Designing a nanobody against an ABM domain-containing protein

The target is an ABM domain-containing protein: MILVVFEAVPTEIGRQTYLEHAAMLGPRLDGVDGFVSVERYENLARPGHLLSLSTWQDMAAVDAWRRDDGHRMAQAVGRSGVFADYRLRIATTLRDYGLNRRAEAPADAL

The starting nanobody, numbered sequentially rather than by an antibody scheme: QVQLQESGGGLVQAGGSLTLSCAVSGLISDILGIGWFRQAPGKEREFVAAIFMSSGSTYYTDSVKGRFTISRDNAKNTVFLQMNSLKPEDTAVYYCAAQRLNNFYNIRSEKGYDYWGQGTQVTVSS

This is the structural model for those sequences.
Amino acid sequence: MILVVFEAVPTEIGRQTYLEHAAMLGPRLDGVDGFVSVERYENLARPGHLLSLSTWQDMAAVDAWRRDDGHRMAQAVGRSGVFADYRLRIATTLRDYGLNRRAEAPADAL
Amino acid sequence: QVQLQESGGGLVQAGGSLTLSCAVSGLISDILGIGWFRQAPGKEREFVAAIFMSSGSTYYTDSVKGRFTISRDNAKNTVFLQMNSLKPEDTAVYYCAAQRLNNFYNIRSEKGYDYWGQGTQVTVSS
Repeated sequence: MILVVFEAVPTEIGRQTYLEHAAMLGPRLDGVDGFVSVERYENLARPGHLLSLSTWQDMAAVDAWRRDDGHRMAQAVGRSGVFADYRLRIATTLRDYGLNRRAEAPADAL
Repeated sequence: QVQLQESGGGLVQAGGSLTLSCAVSGLISDILGIGWFRQAPGKEREFVAAIFMSSGSTYYTDSVKGRFTISRDNAKNTVFLQMNSLKPEDTAVYYCAAQRLNNFYNIRSEKGYDYWGQGTQVTVSS
């Protein structure tokens, strides 16, 4: 499993364009091979600092989507930067467990 | 604060047309998009269509594609749902709803909408 962590600070001008693009992300990703999930968050201590967390089966799917999604965002904005700042991290999962998903939980995990 | 008022519902024959209006007032600058939902008797409320306030981009559920058109006037305070080729299964209470900029649920989910109108009845007779 591949995690894509995208941290973004949209510009004031680009904020609504970015948020409209983000609201369509789930519907656009339905049925895409290698896509698993996407969730979006806002930093509670820093309003306007956003995080997108997506889960993918492999890097080929991530690379194909990243190129397509970047192209769509550039078309939506056209002539101005959407972001004042951003950071993207691509990672592999070492353990995946939760309250009810226990197979990979360490023996001392709650 | 955002307020939504639906109008234009009524009784129409199958194959007919009807236009619903959603008047939007209050803090409109906080709104990402406007959606239409419907609830038939004994059914859960379902997504119909949505329009984004800045781009004007639209999205439709499959059962209404090609028959329904969502639009917004240039005054930016009214959203319309043009319903053509109406069928008895389109009979429902239709709600307009508004998604805030900071609501991160997808546009098809009821959880994505922070403000709701009271609904308008559409009845399609055979």

Every structure and binding outcome here is a prediction from modeling, not a measurement.

What does I31V/L101Y do to the nanobody, where I31 in CDR1 grazes target Q16 and L101 in CDR3 rests against target Q16 and L19?

Result: The candidate is predicted to bind worse and has no reliable pose. Tyrosine may be too bulky for this helix surface, though either change could be responsible. The starting design remains the parent sequence.

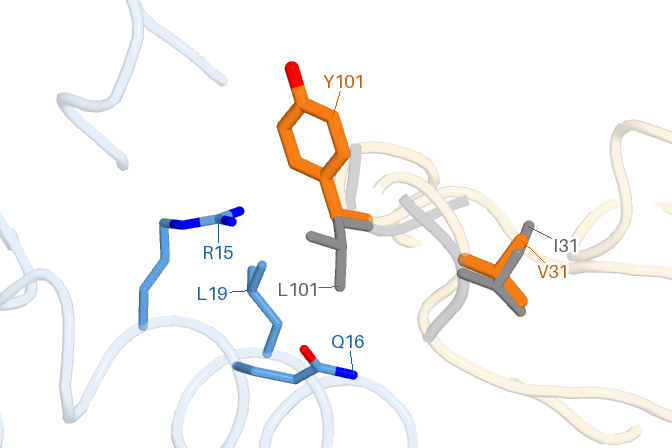
I31V/L101Y near target R15, Q16 and L19, with old side chains gray, new ones orange and target residues blue. Throughout, dashed lines are the polar contacts of just the one model drawn; only those that persist from model to model count as bonds in the text.

How does S54K/S55H fare, replacing two CDR2 serines that hydrogen-bond to target E20, the first also touching target Q16?

Result: The calculation disfavors it and finds no convincing placement. Close hydrogen bonding by small residues may suit E20 better than a nearby positive charge.

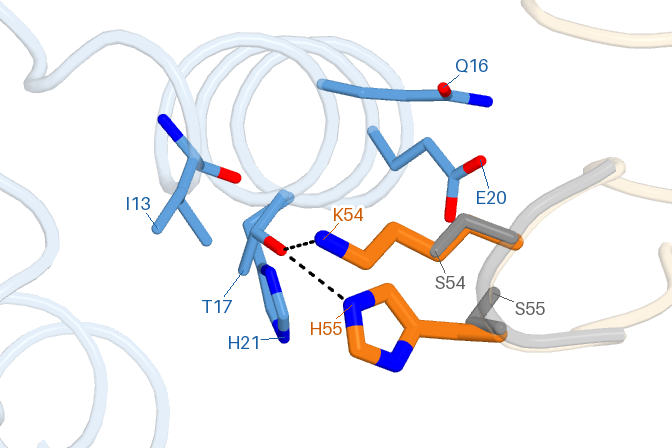
S54K/S55H beside target Q16, T17, E20 and H21.

Nanobody F52 in CDR2 covers target E20, A23 and M24, while R108 in CDR3 touches target P27 and forms a salt bridge with D30. What follows from F52Y/R108W?

Result: A predicted loss, with the pose uncertain. The added hydroxyl or the bulky indole might fit poorly, but their effects cannot be separated.

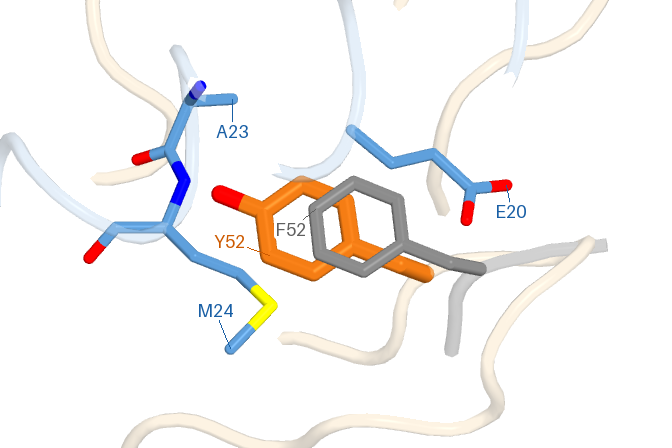
F52Y beside target E20, A23 and M24.

What about S54P alone, at the serine that touches target Q16 and makes a backbone hydrogen bond to E20?

Result: This change is predicted to weaken binding, and no dependable pose emerges. Proline lacks a backbone NH and restricts the loop, so it may disrupt that bond.

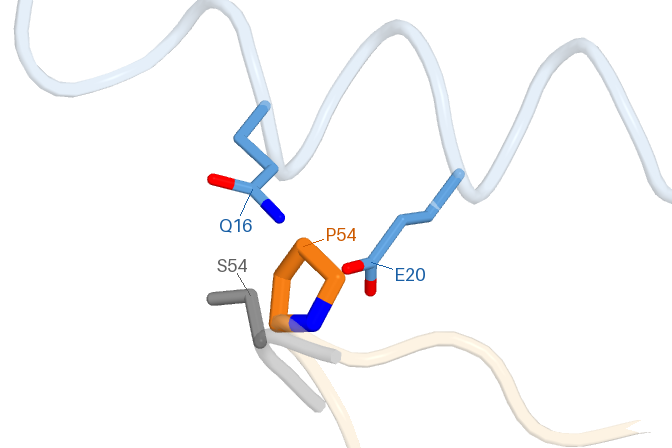
S54P overlaid on the parent sequence's pose, with target Q16 and E20.

What happens when R108H replaces the arginine that meets target P27 and pairs with D30?

Result: The calculation favors it, and R108H enters the parent sequence. Histidine keeps the P27 contact without the salt bridge. Nanobody I31 gains a backbone hydrogen bond to target Q16, and nanobody N106 bonds to the backbone of target G26. A shorter side chain may let the loops settle closer.

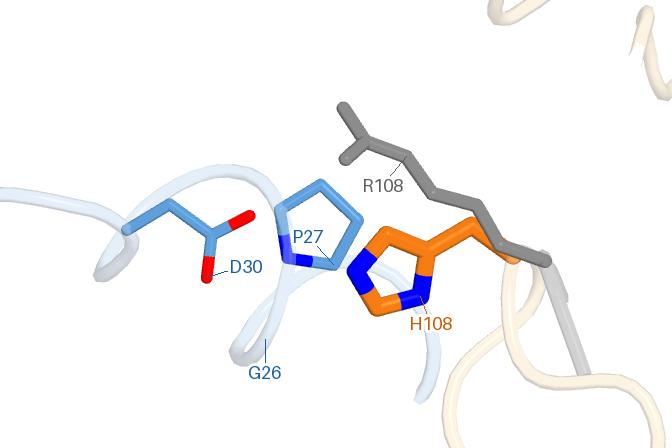
R108H near target G26, P27 and D30.

Nanobody L32 in CDR1 lies against target L19 and E20. F104 in CDR3 contacts target L19, R40, Y41, E42 and L50, with a backbone hydrogen bond to R40. How does L32N/F104D do?

Result: A large predicted loss, with no trustworthy pose. Both changes remove hydrophobic surface, and aspartate may also be repelled by target E42.

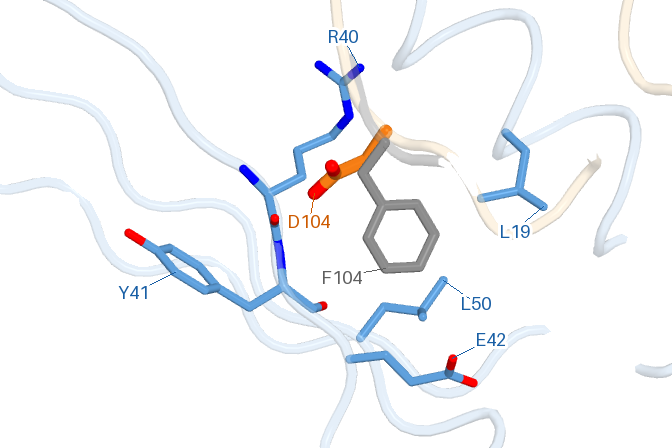
F104D overlaid on the parent sequence's pose, with target L19, R40, Y41, E42 and L50.

Does Y105K matter, at a CDR3 tyrosine that only brushes target A23 and R40?

Result: Predicted binding is essentially unchanged, and the parent sequence stays. Lysine brushes the same residues, while nanobody F104 loses its packing against target R40 and Y41. The tyrosine ring seems to contribute little.

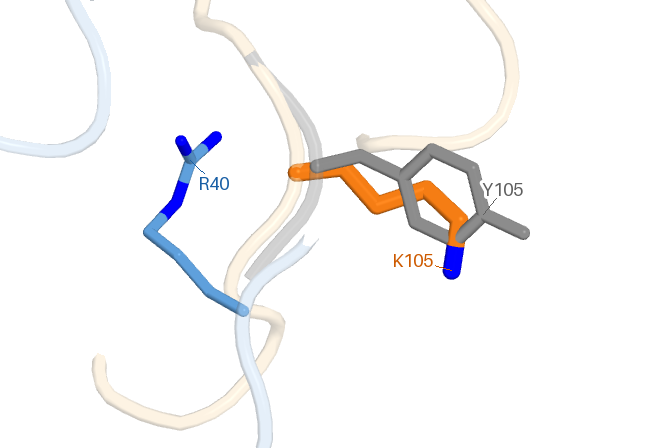
Y105K beside target R40.

In CDR2, S54 meets target Q16 and E20, and Y59 lies over target M24 and P27. What does S54T/Y59I bring?

Result: By the model, this candidate is less likely to bind. The old contacts persist, threonine adds a hydrogen bond to target Q16, and nanobody I107 gains packing against target A23. The contacts do not explain the loss.

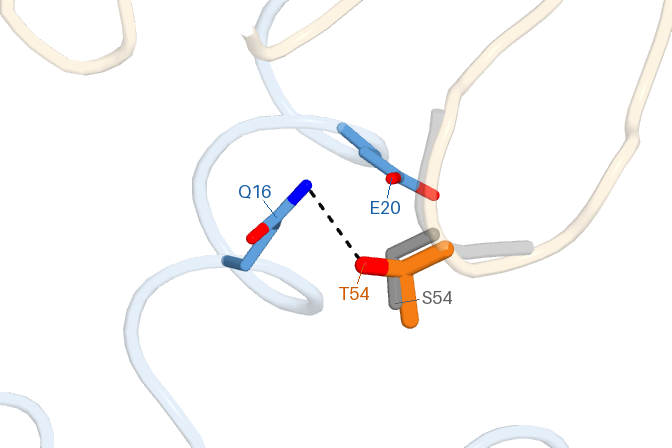
S54T with target Q16 and E20.

How does L32W fare, putting tryptophan where leucine meets target L19 and E20?

Result: It is predicted to bind far worse and cannot be placed reliably. Tryptophan is also hydrophobic, so the likely problem is size or shape.

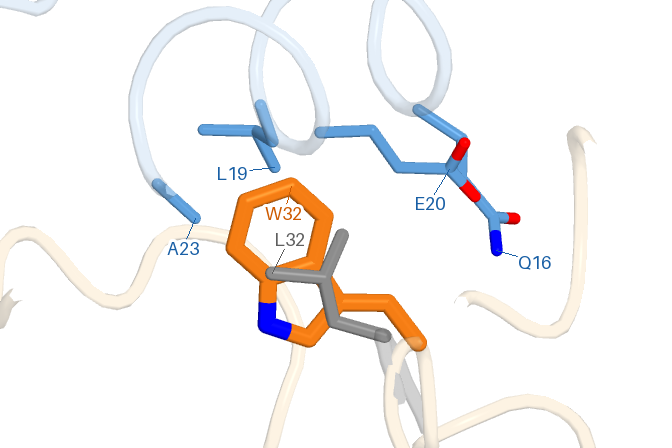
L32W overlaid on the parent sequence's pose, with target Q16, L19, E20 and A23.

And L32F/Y59E, changing that same leucine along with the tyrosine over target M24 and P27?

Result: The calculation strongly disfavors the pair and leaves its pose unresolved. Phenylalanine may fit the helix poorly, and glutamate would put charge against a nonpolar patch.

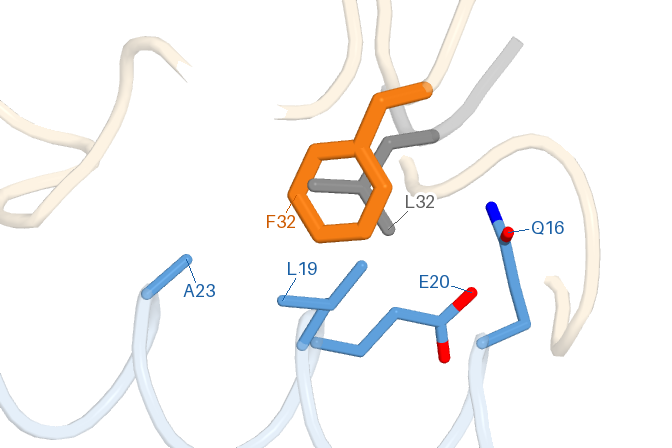
L32F near target Q16, L19, E20 and A23.

N106 in CDR3 touches target G26 and P27 and hydrogen-bonds to the G26 backbone and to R40. What comes of N106W?

Result: The change is predicted to strengthen binding and joins the parent sequence. Tryptophan spans target A23, L25 and G26 on the helix and V38 and R40 on the strand. That broad packing probably outweighs the loss of asparagine's hydrogen bonds and of the bond from nanobody I31 to target Q16.

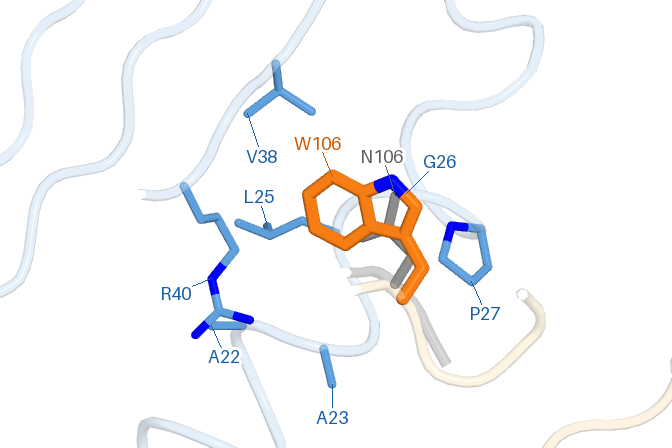
N106W among target A23, L25, G26, V38 and R40.

What does L32A/W106Y do, altering the leucine on target L19 and E20 and the tryptophan between the target's helix and strand?

Result: The model makes binding much less likely and offers no clear pose. Both side chains shrink and may leave gaps, though neither change is tested alone.

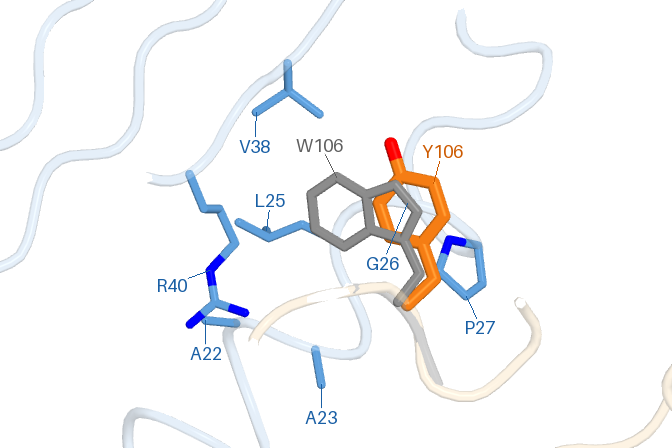
W106Y overlaid on the parent sequence's pose, with target A23, L25, G26, V38 and R40.

Nanobody S55 hydrogen-bonds twice to target E20, and Y59 covers target M24 and P27. How does S55R/Y59V compare?

Result: Predicted binding is far weaker. Arginine keeps only the backbone bond to E20 and reaches target A76, touching it and bonding to its backbone. Valine holds M24 but loses P27, and nanobody L101 gains contact with target L19. The new contacts apparently do not repay those given up.

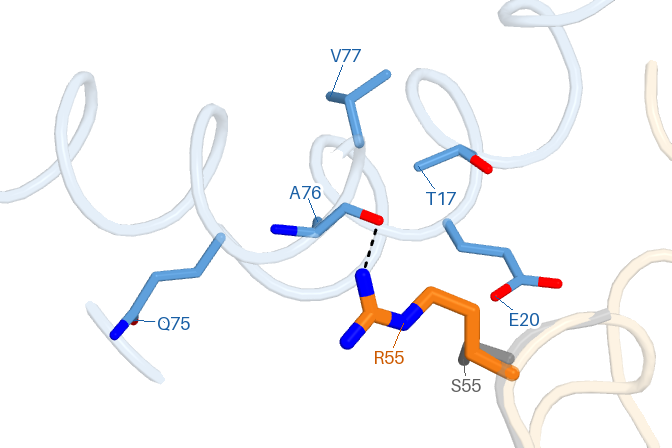
S55R with target T17, E20 and A76.

In CDR3, F104 contacts target L19, R40, E42 and L50, and I107 shares a backbone-to-backbone hydrogen bond with target A23. What is the effect of F104L/I107V?

Result: A predicted gain, and both changes carry forward. Leucine keeps the backbone bond to target R40 and trades L19 for Y41. Valine keeps its bond and packs against target A23 and M24. Nanobody N102 loses its hydrogen bond to target R15, but the smaller hydrophobic side chains may seat the loop more snugly.

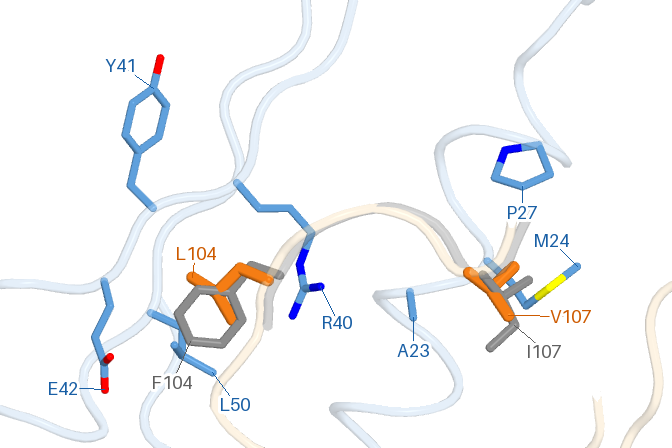
F104L/I107V with target A23, M24, R40, Y41, E42 and L50.

Also in CDR3, Q99 has no lasting target contact, and Y105 skims target A23 and R40. Where does Q99M/Y105G lead?

Result: This candidate is predicted to bind better and becomes the parent sequence. Methionine touches target A23, and glycine makes a backbone hydrogen bond to target R40. Nanobody V107 picks up target P27 as W106 releases it, and H108 reaches target G26. Added nonpolar contact, a more flexible backbone, or both could account for the gain.

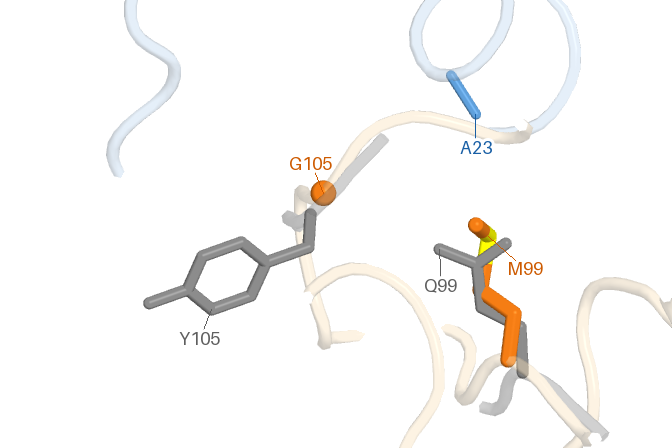
Q99M/Y105G near target A23.

Nanobody W106 spans target A23, L25, G26, V38 and R40, while V107 bonds to target A23 and touches A23, M24 and P27. What happens with W106N/V107G?

Result: The pair is heavily disfavored by the calculation. Asparagine touches and hydrogen-bonds to target E39 and R40, glycine makes no stable contact, and nanobody L104 loses its backbone bond to R40. This stretch of the loop appears to lose its grip on the helix.

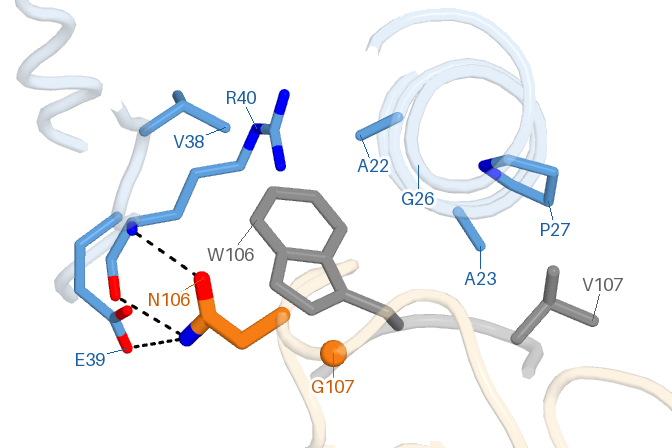
W106N/V107G among target A23, G26, P27, V38, E39 and R40.

The best design overall carries Q99M/F104L/Y105G/N106W/I107V/R108H, all in CDR3. It is predicted to bind far better than the start, with a confidently modeled interface.

Its sequence: QVQLQESGGGLVQAGGSLTLSCAVSGLISDILGIGWFRQAPGKEREFVAAIFMSSGSTYYTDSVKGRFTISRDNAKNTVFLQMNSLKPEDTAVYYCAAMRLNNLGWVHSEKGYDYWGQGTQVTVSS

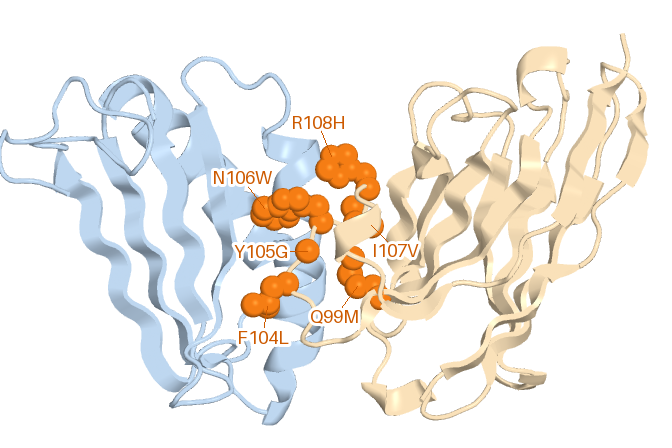
The whole final complex, with the target pale blue, the nanobody pale orange and side chains that differ from the start as orange spheres.

Against this target, the predictions favor a binder that covers the helical face from Q16 to P27 and the neighboring strand around R40. In the nanobody's CDR3, that means tryptophan at 106 to bridge helix and strand, and histidine over arginine at 108, each supported by a single change. Paired changes support modest aliphatic side chains at 104 and 107, and methionine at 99 with glycine at 105. Backbone hydrogen bonds to target A23 and R40 accompany this packing.

In the other loops, the predictions favor keeping leucine at 32, aromatic F52 and Y59 along the helix, and small serines at 54 and 55 against target E20. They argue against proline at 54, tryptophan at 32, and stripping the hydrophobic side chains from 106 and 107 together. Every candidate that alters L32, whether to a larger, smaller or polar residue, shows a large predicted loss, and every one that adds charge to CDR2 is disfavored, although most of that evidence comes from paired changes.